Biochemist: The target is a DUF3617 family protein from Nocardioides immobilis, possibly just one domain, and the binder is a nanobody.

Target sequence: MLLANATPASAVTLWTKGFRPTGDVDGAGQIVREGLLGVGCERGNRLTIELTLTQGDAVGSATREFQCDGEPRDAVMVIHATTGLFEEGRAQVEATATERDKDGNVIDTVHKTPTITLQD

Starting nanobody: QVQLVESGGGLVQAGGSLRLSCAVSGRTSNVKTVGWFRQAPGKEREFVAGILLSSGLTYVADSAKGRFTISRDNAKNSVYLQMDSLKPEDTALYYCAASPLFLLGLGGRPSLWSYWGQGTQVTVSS

The two are predicted to dock like this:
Amino acid sequence: MLLANATPASAVTLWTKGFRPTGDVDGAGQIVREGLLGVGCERGNRLTIELTLTQGDAVGSATREFQCDGEPRDAVMVIHATTGLFEEGRAQVEATATERDKDGNVIDTVHKTPTITLQD
Amino acid sequence: QVQLVESGGGLVQAGGSLRLSCAVSGRTSNVKTVGWFRQAPGKEREFVAGILLSSGLTYVADSAKGRFTISRDNAKNSVYLQMDSLKPEDTALYYCAASPLFLLGLGGRPSLWSYWGQGTQVTVSS
Repeated sequence: MLLANATPASAVTLWTKGFRPTGDVDGAGQIVREGLLGVGCERGNRLTIELTLTQGDAVGSATREFQCDGEPRDAVMVIHATTGLFEEGRAQVEATATERDKDGNVIDTVHKTPTITLQD
Repeated sequence: QVQLVESGGGLVQAGGSLRLSCAVSGRTSNVKTVGWFRQAPGKEREFVAGILLSSGLTYVADSAKGRFTISRDNAKNSVYLQMDSLKPEDTALYYCAASPLFLLGLGGRPSLWSYWGQGTQVTVSS
């Protein structure tokens, strides 16, 4: 029996609020902490967030996985610089959230490219 | 440690189609994104399309949107660029590129791409 009211709930709850407009860079420029708002997906599914942060020549990436319970939650991404060093000012985010079922099948994806401001 | 080999280029009439292939080999577990760039004589290298290998999510540059499609076959470690409705301005050397970063719409900077193929020529005649 098909459920007529099954929205792709994952698409609605994957990333409902987006990114904090500011991220926190450490004094050495090596670590950025950036808040994600409203991250979640359907209970029993898994959510993987893959993120690249760039600022001039400075680059870092991070991956974080969540076991979903159907409730959107705030989370923090911790990005380590792999090239260059981050500093206060504007930085560019490219992020993808991918929901997978228990068998690993991709259910949905969300892609966001916000500009954020790094603060010391 | 990552090798990229392009194939499928050639000469085609305007309005025609070509399919480019990029075989990815070597230490492929570090590759997160594969993309296509092109460079016409006297012009800067231009991002054409990219695909995240983890999810299959794609991005196509505005100049090729609606005409080009990027796809992957993870079993063959290959990425494809299907080019339809080709125009003379699509004439260029087409490069496959790979990155350990998660890049799509912001992947247009060549310096973010760690590995490059040698390119395959596409020539579109009027």

Where is the site?

Structural biologist: It lies mostly on threonine-rich strands, roughly E50 to T63 and Q92 to R100, plus H111 and neighboring loops. The nanobody meets it with CDR2 and CDR3. Numbering is sequential along each chain, with no antibody scheme. All structures and binding effects here are computed rather than measured.

Biochemist: Does R to Y at position 109 of the nanobody improve binding, or is it a liability?

Structural biologist: It's a large predicted liability. In CDR3, R109 hydrogen bonds to the backbone of target G56. With tyrosine, the nanobody can't be placed reliably. A rigid ring may be unable to reproduce arginine's flexible reach to that loop.

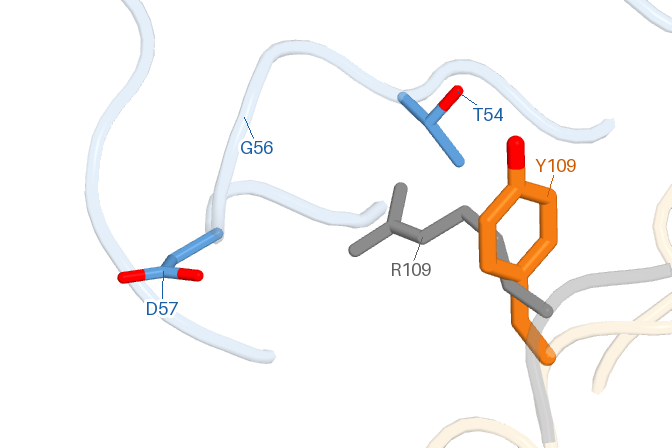
R to Y at position 109 near target T54, G56 and D57, with the old side chain gray, the new one orange and target residues blue. In every panel, a dashed line is a polar contact in that particular model; a bond that most other predictions lack is treated as absent in the text.

Biochemist: How would you classify L to G at position 104 together with R to K at position 109: enhancing, neutral or detrimental?

Structural biologist: Strongly detrimental in the prediction, with no dependable binding arrangement. In the starting CDR3, L104 rests against target H111 and makes a backbone hydrogen bond to target E94. Glycine removes that side chain and may loosen the loop, while lysine keeps R109's charge but shortens its reach. Either could be responsible.

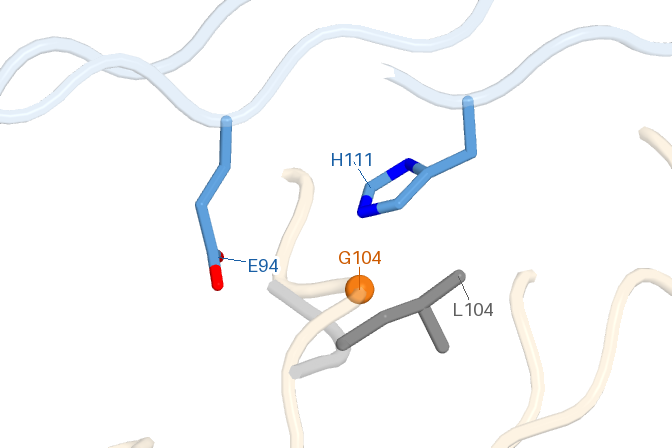
L to G at position 104, with target E94 and H111.

Biochemist: Does S to R at position 54 sacrifice binding strength?

Structural biologist: Yes, a great deal of predicted strength. S54 in CDR2 hydrogen bonds to target E50 and, through its backbone, to target R100. The variant's placement is uncertain. Arginine might seem a good partner for E50, but it is probably too long here and could be repelled by R100.

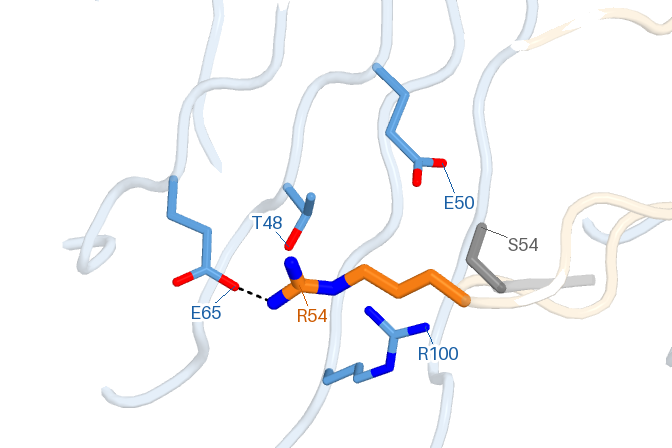
S to R at position 54, with target T48, E50, E65 and R100.

Biochemist: How does S to T at position 55 look for binding?

Structural biologist: Very poor; predicted binding deteriorates sharply. S55 in CDR2 sits against target T98, and with threonine no convincing complex emerges. The extra methyl might crowd the turn, but the contacts don't explain so large an effect.

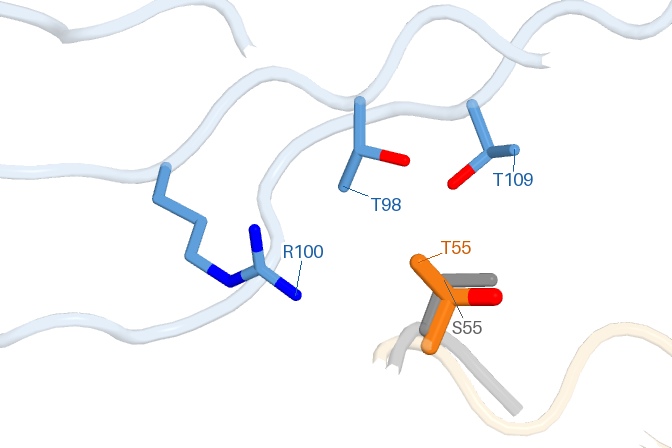
S to T at position 55, with target T98, R100 and T109.

Biochemist: What's your best estimate for L to I at position 52: does it strengthen, weaken or preserve binding?

Structural biologist: It weakens it greatly, by this estimate. L52 in CDR2 leans on target T96, whereas the isoleucine variant has no trustworthy fit. Both side chains are hydrophobic and the same size, so I suspect shape: isoleucine branches closer to the backbone.

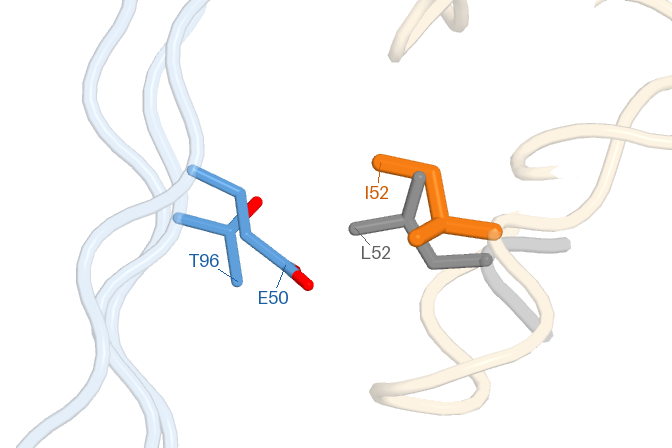
L to I at position 52, with target E50 and T96.

Biochemist: Do S to Y at position 54 and L to W at position 106 improve binding, or are they a liability?

Structural biologist: They're a major predicted liability, and the complex becomes uncertain. S54 normally bonds to target E50 and R100, while L106 in CDR3 lies against target Q92 and E94, with a backbone hydrogen bond to E94. Both substitutions add bulk. That fits the idea of limited room at position 54, but I can't separate their effects.

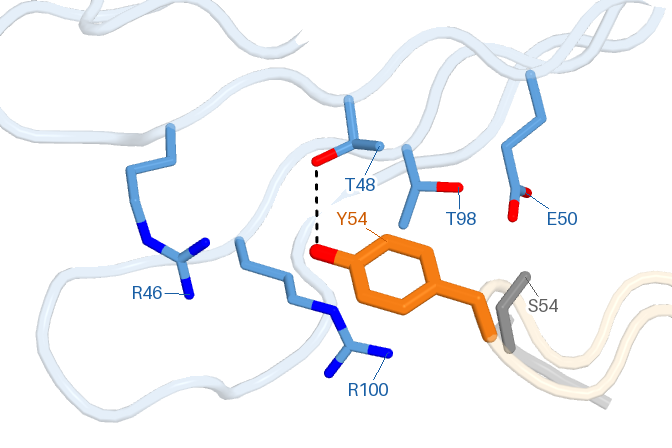
S to Y at position 54, with target R46, T48, E50, T98 and R100.

Biochemist: Is L to F at position 101 enhancing, neutral or detrimental?

Structural biologist: Enhancing, as modelled. This CDR3 position touches target T52 and V59 with either side chain. Elsewhere, binder L112 gains contact with V59, while binder L106 loses target Q92. The broader ring plausibly covers this small nonpolar patch better. With F101 carried forward, this is the best design so far.

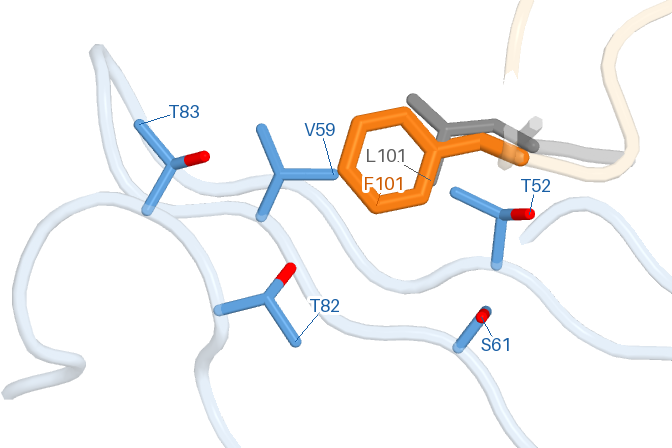
L to F at position 101, with target T52, V59, S61, T82 and T83.

Biochemist: Does F to H at position 102 sacrifice binding strength?

Structural biologist: Yes, the predicted loss is large. F102 in CDR3 lies across target E50, L51 and S61, and its backbone hydrogen bonds to target T52. Histidine leaves the binding mode unresolved. Its smaller, more polar ring probably fills that space less well and is harder to bury.

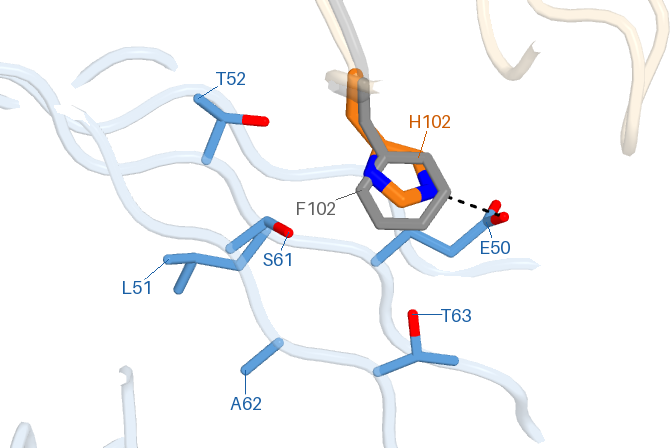
F to H at position 102, with target E50, L51, T52, S61, A62 and T63.

Biochemist: How does F to V at position 101 with L to V at position 106 look?

Structural biologist: Poor; predicted binding falls below the best design so far. V101 still touches target T52 and V59 and adds S61. V106 keeps the backbone bond and contact with target E94, trading T113 for Q92. Binder L112, however, loses target V59. Smaller side chains may bury less surface, though neither substitution can be singled out.

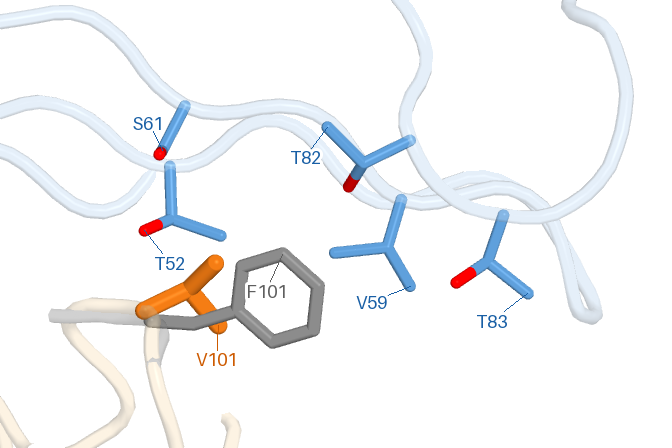
F to V at position 101, with target T52, V59, S61, T82 and T83.

Biochemist: By your estimate, does R to L at position 109 strengthen, weaken or preserve binding?

Structural biologist: It weakens it, by this estimate. The hydrogen bond to the backbone of target G56 disappears, leucine finds no lasting partner, and binder L112 again slips off target V59. Together with the tyrosine variant, this suggests the position needs a long, flexible hydrogen bond donor.

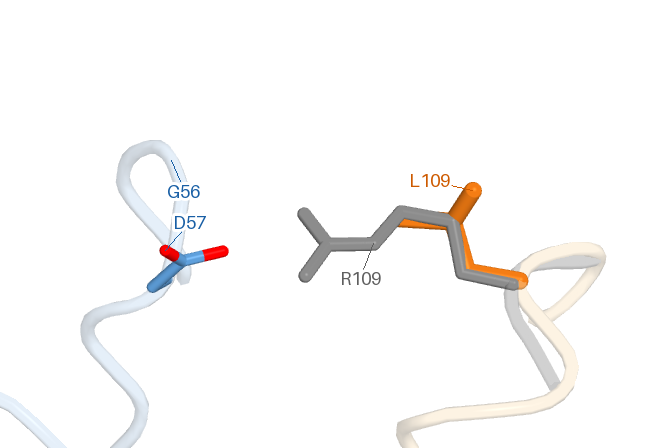
R to L at position 109, with target G56 and D57.

Biochemist: Does L to Y at position 112 improve binding, or is it a liability?

Structural biologist: It improves predicted binding. L112 in CDR3 touches only target V59. Tyrosine keeps that contact, adds T54 and hydrogen bonds to the backbone of G56. Binder F101 shifts from target T52 toward G60 and T82, and binder L106 regains target Q92. A ring with a polar tip seems well suited to a nonpolar patch beside exposed backbone. Y112 joins F101 in the best design so far.

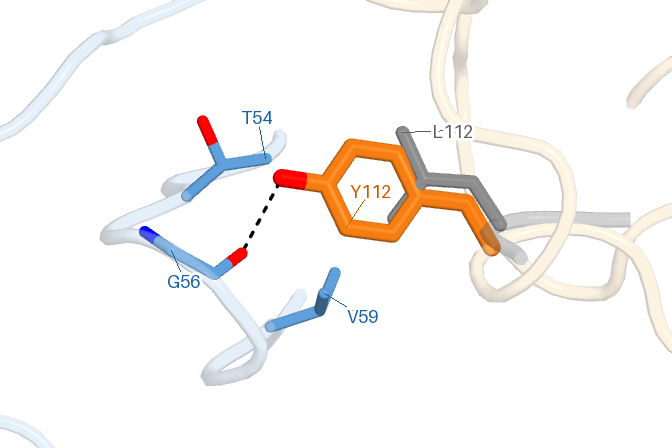
L to Y at position 112, with target T54, G56 and V59.

Biochemist: Would you classify K to R at position 32 as enhancing, neutral or detrimental?

Structural biologist: Neutral in the prediction. Neither side chain at this CDR1 position holds a steady contact with the target, and the charge stays the same. K32 is retained.

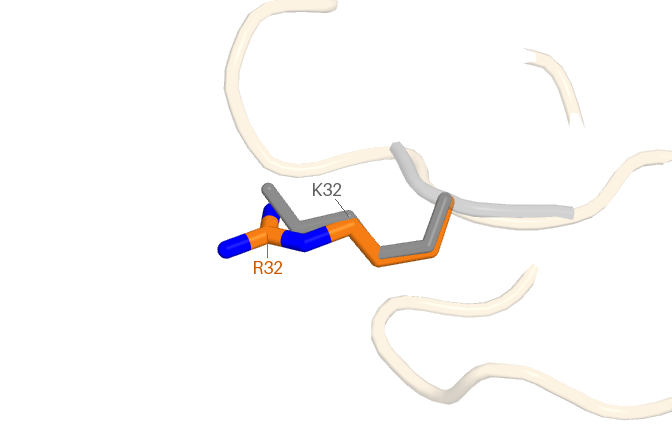
K to R at position 32, with no target residue close enough to be drawn.

Biochemist: Do G to R at position 105 and S to R at position 111 sacrifice binding strength?

Structural biologist: No, predicted strength improves. Both are in CDR3. R105 keeps glycine's backbone hydrogen bond to target E94 and adds contact with target T113. Where binder S111 only grazes target D57, R111 settles against it and forms a salt bridge. Added packing and charge pairing could both help, so the credit belongs to the pair. Both enter the best design so far.

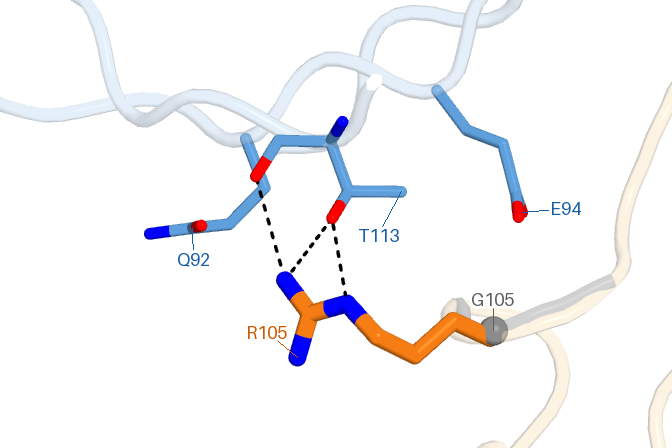
G to R at position 105, with target Q92, E94 and T113.

Biochemist: On that background, how does K to R at position 32 look?

Structural biologist: Unremarkable, with predicted binding about the same. Lysine and arginine again have no consistent partner on the target, so K32 stays.

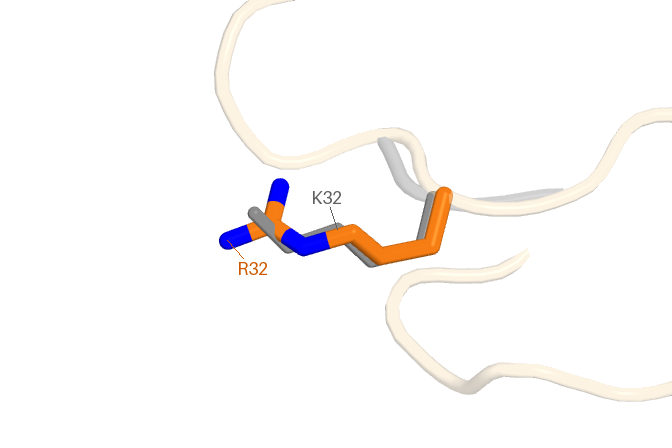
K to R at position 32, with no target residue near enough to show.

Biochemist: What's your estimate for K to R at position 32 combined with G to S at position 108?

Structural biologist: That weakens binding, by this estimate. R32 merely brushes target S61, and position 108 in CDR3 has no stable target contact before or after. Yet binder L106 loses target Q92 and V93, and binder R109 loses its packing against target G56. Since R32 alone looks neutral, I suspect the serine.

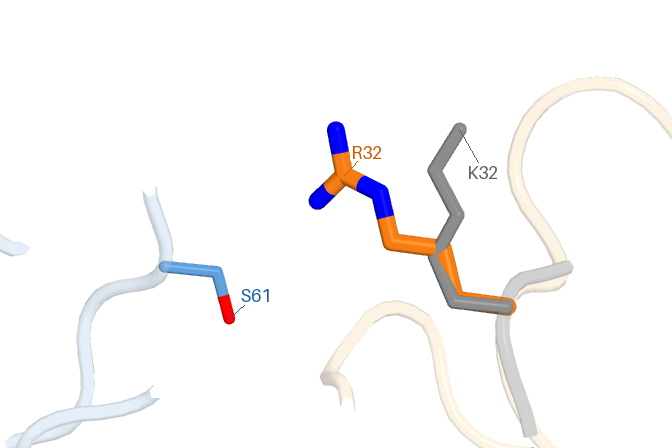
K to R at position 32, with target S61.

Biochemist: Does G to S at position 108 alone improve binding, or is it a liability?

Structural biologist: It's a predicted liability. Serine, like glycine, stays off the target. Although binder L52 picks up target T96, binder R109 loses both its contact with target G56 and a salt bridge it makes with D57 in the best design so far. Glycine may permit a backbone turn that aims R109 at that loop, which would fit both serine variants.

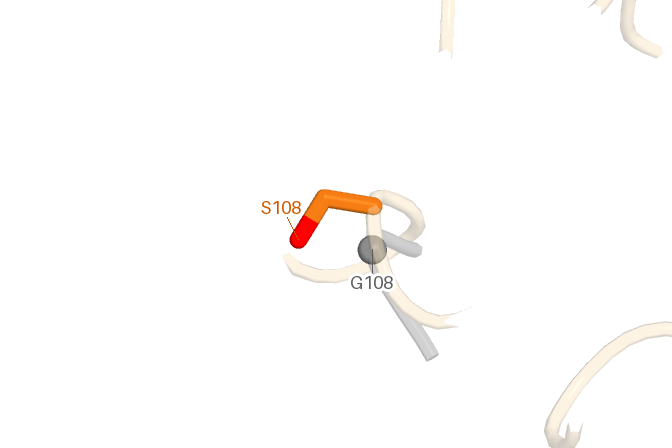
G to S at position 108, with no target residue close enough to be drawn.

Biochemist: Is R to I at position 105 with R to H at position 111 enhancing, neutral or detrimental?

Structural biologist: Detrimental, as modelled. I105 keeps the backbone bond to target E94 and the contact with T113, and also reaches target H111. The binder's new histidine touches target D57 but forms no salt bridge. Binder F101 moves from target G60 and T82 to T52, and binder R109 loses target G56. Binder L52 and L103 gain target T96 and T52, respectively, apparently without compensating. The missing salt bridge is a plausible cause, but the substitutions aren't separated.

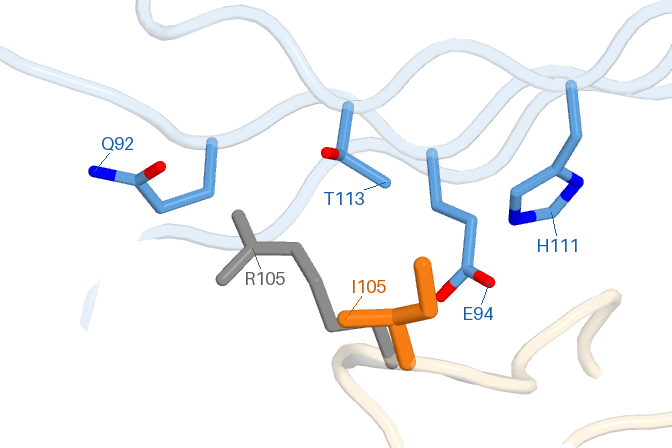
R to I at position 105, with target Q92, E94, H111 and T113.

Biochemist: Which design is best overall?

Structural biologist: The one combining L to F at position 101, G to R at position 105, S to R at position 111 and L to Y at position 112. Its predicted binding is far better than the start's, and its interface is modelled with confidence.

Final nanobody: QVQLVESGGGLVQAGGSLRLSCAVSGRTSNVKTVGWFRQAPGKEREFVAGILLSSGLTYVADSAKGRFTISRDNAKNSVYLQMDSLKPEDTALYYCAASPFFLLRLGGRPRYWSYWGQGTQVTVSS

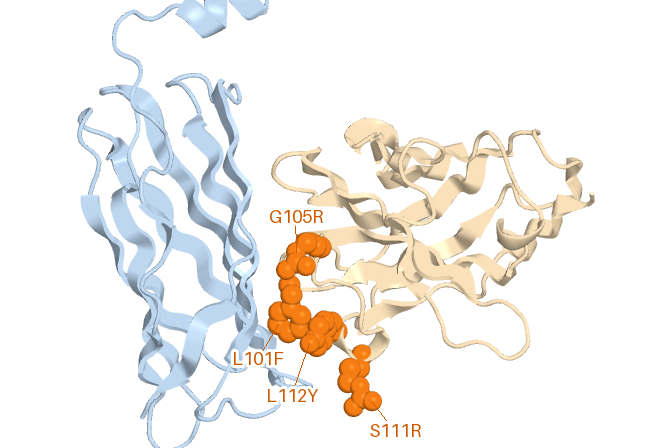
The whole final complex, with the target pale blue, the binder pale orange and side chains that differ from the start as orange spheres.

Biochemist: So what does this target want from a binder?

Structural biologist: The predictions favor an interface carried mainly by CDR3. Binder F101 and F102 lay hydrophobic rings on the strands around target V59 and L51, while Y112 covers T54 and V59 and bonds to the G56 backbone. The backbone of binder residues 104 to 106 holds target E94, with L104 against target H111, R105 against T113 and L106 along Q92 to E94. Binder R109 and R111 supply long, positive side chains for target D57, and G108 probably shapes that loop. In CDR2, a small polar S54 suits target E50 and R100, and L57 rests on target H111.

The predictions argue against bulk at binder position 54, histidine at 102, tyrosine or leucine at 109 and serine at 108. They also favor keeping L52 and S55, where even conservative substitutions carry a large predicted cost.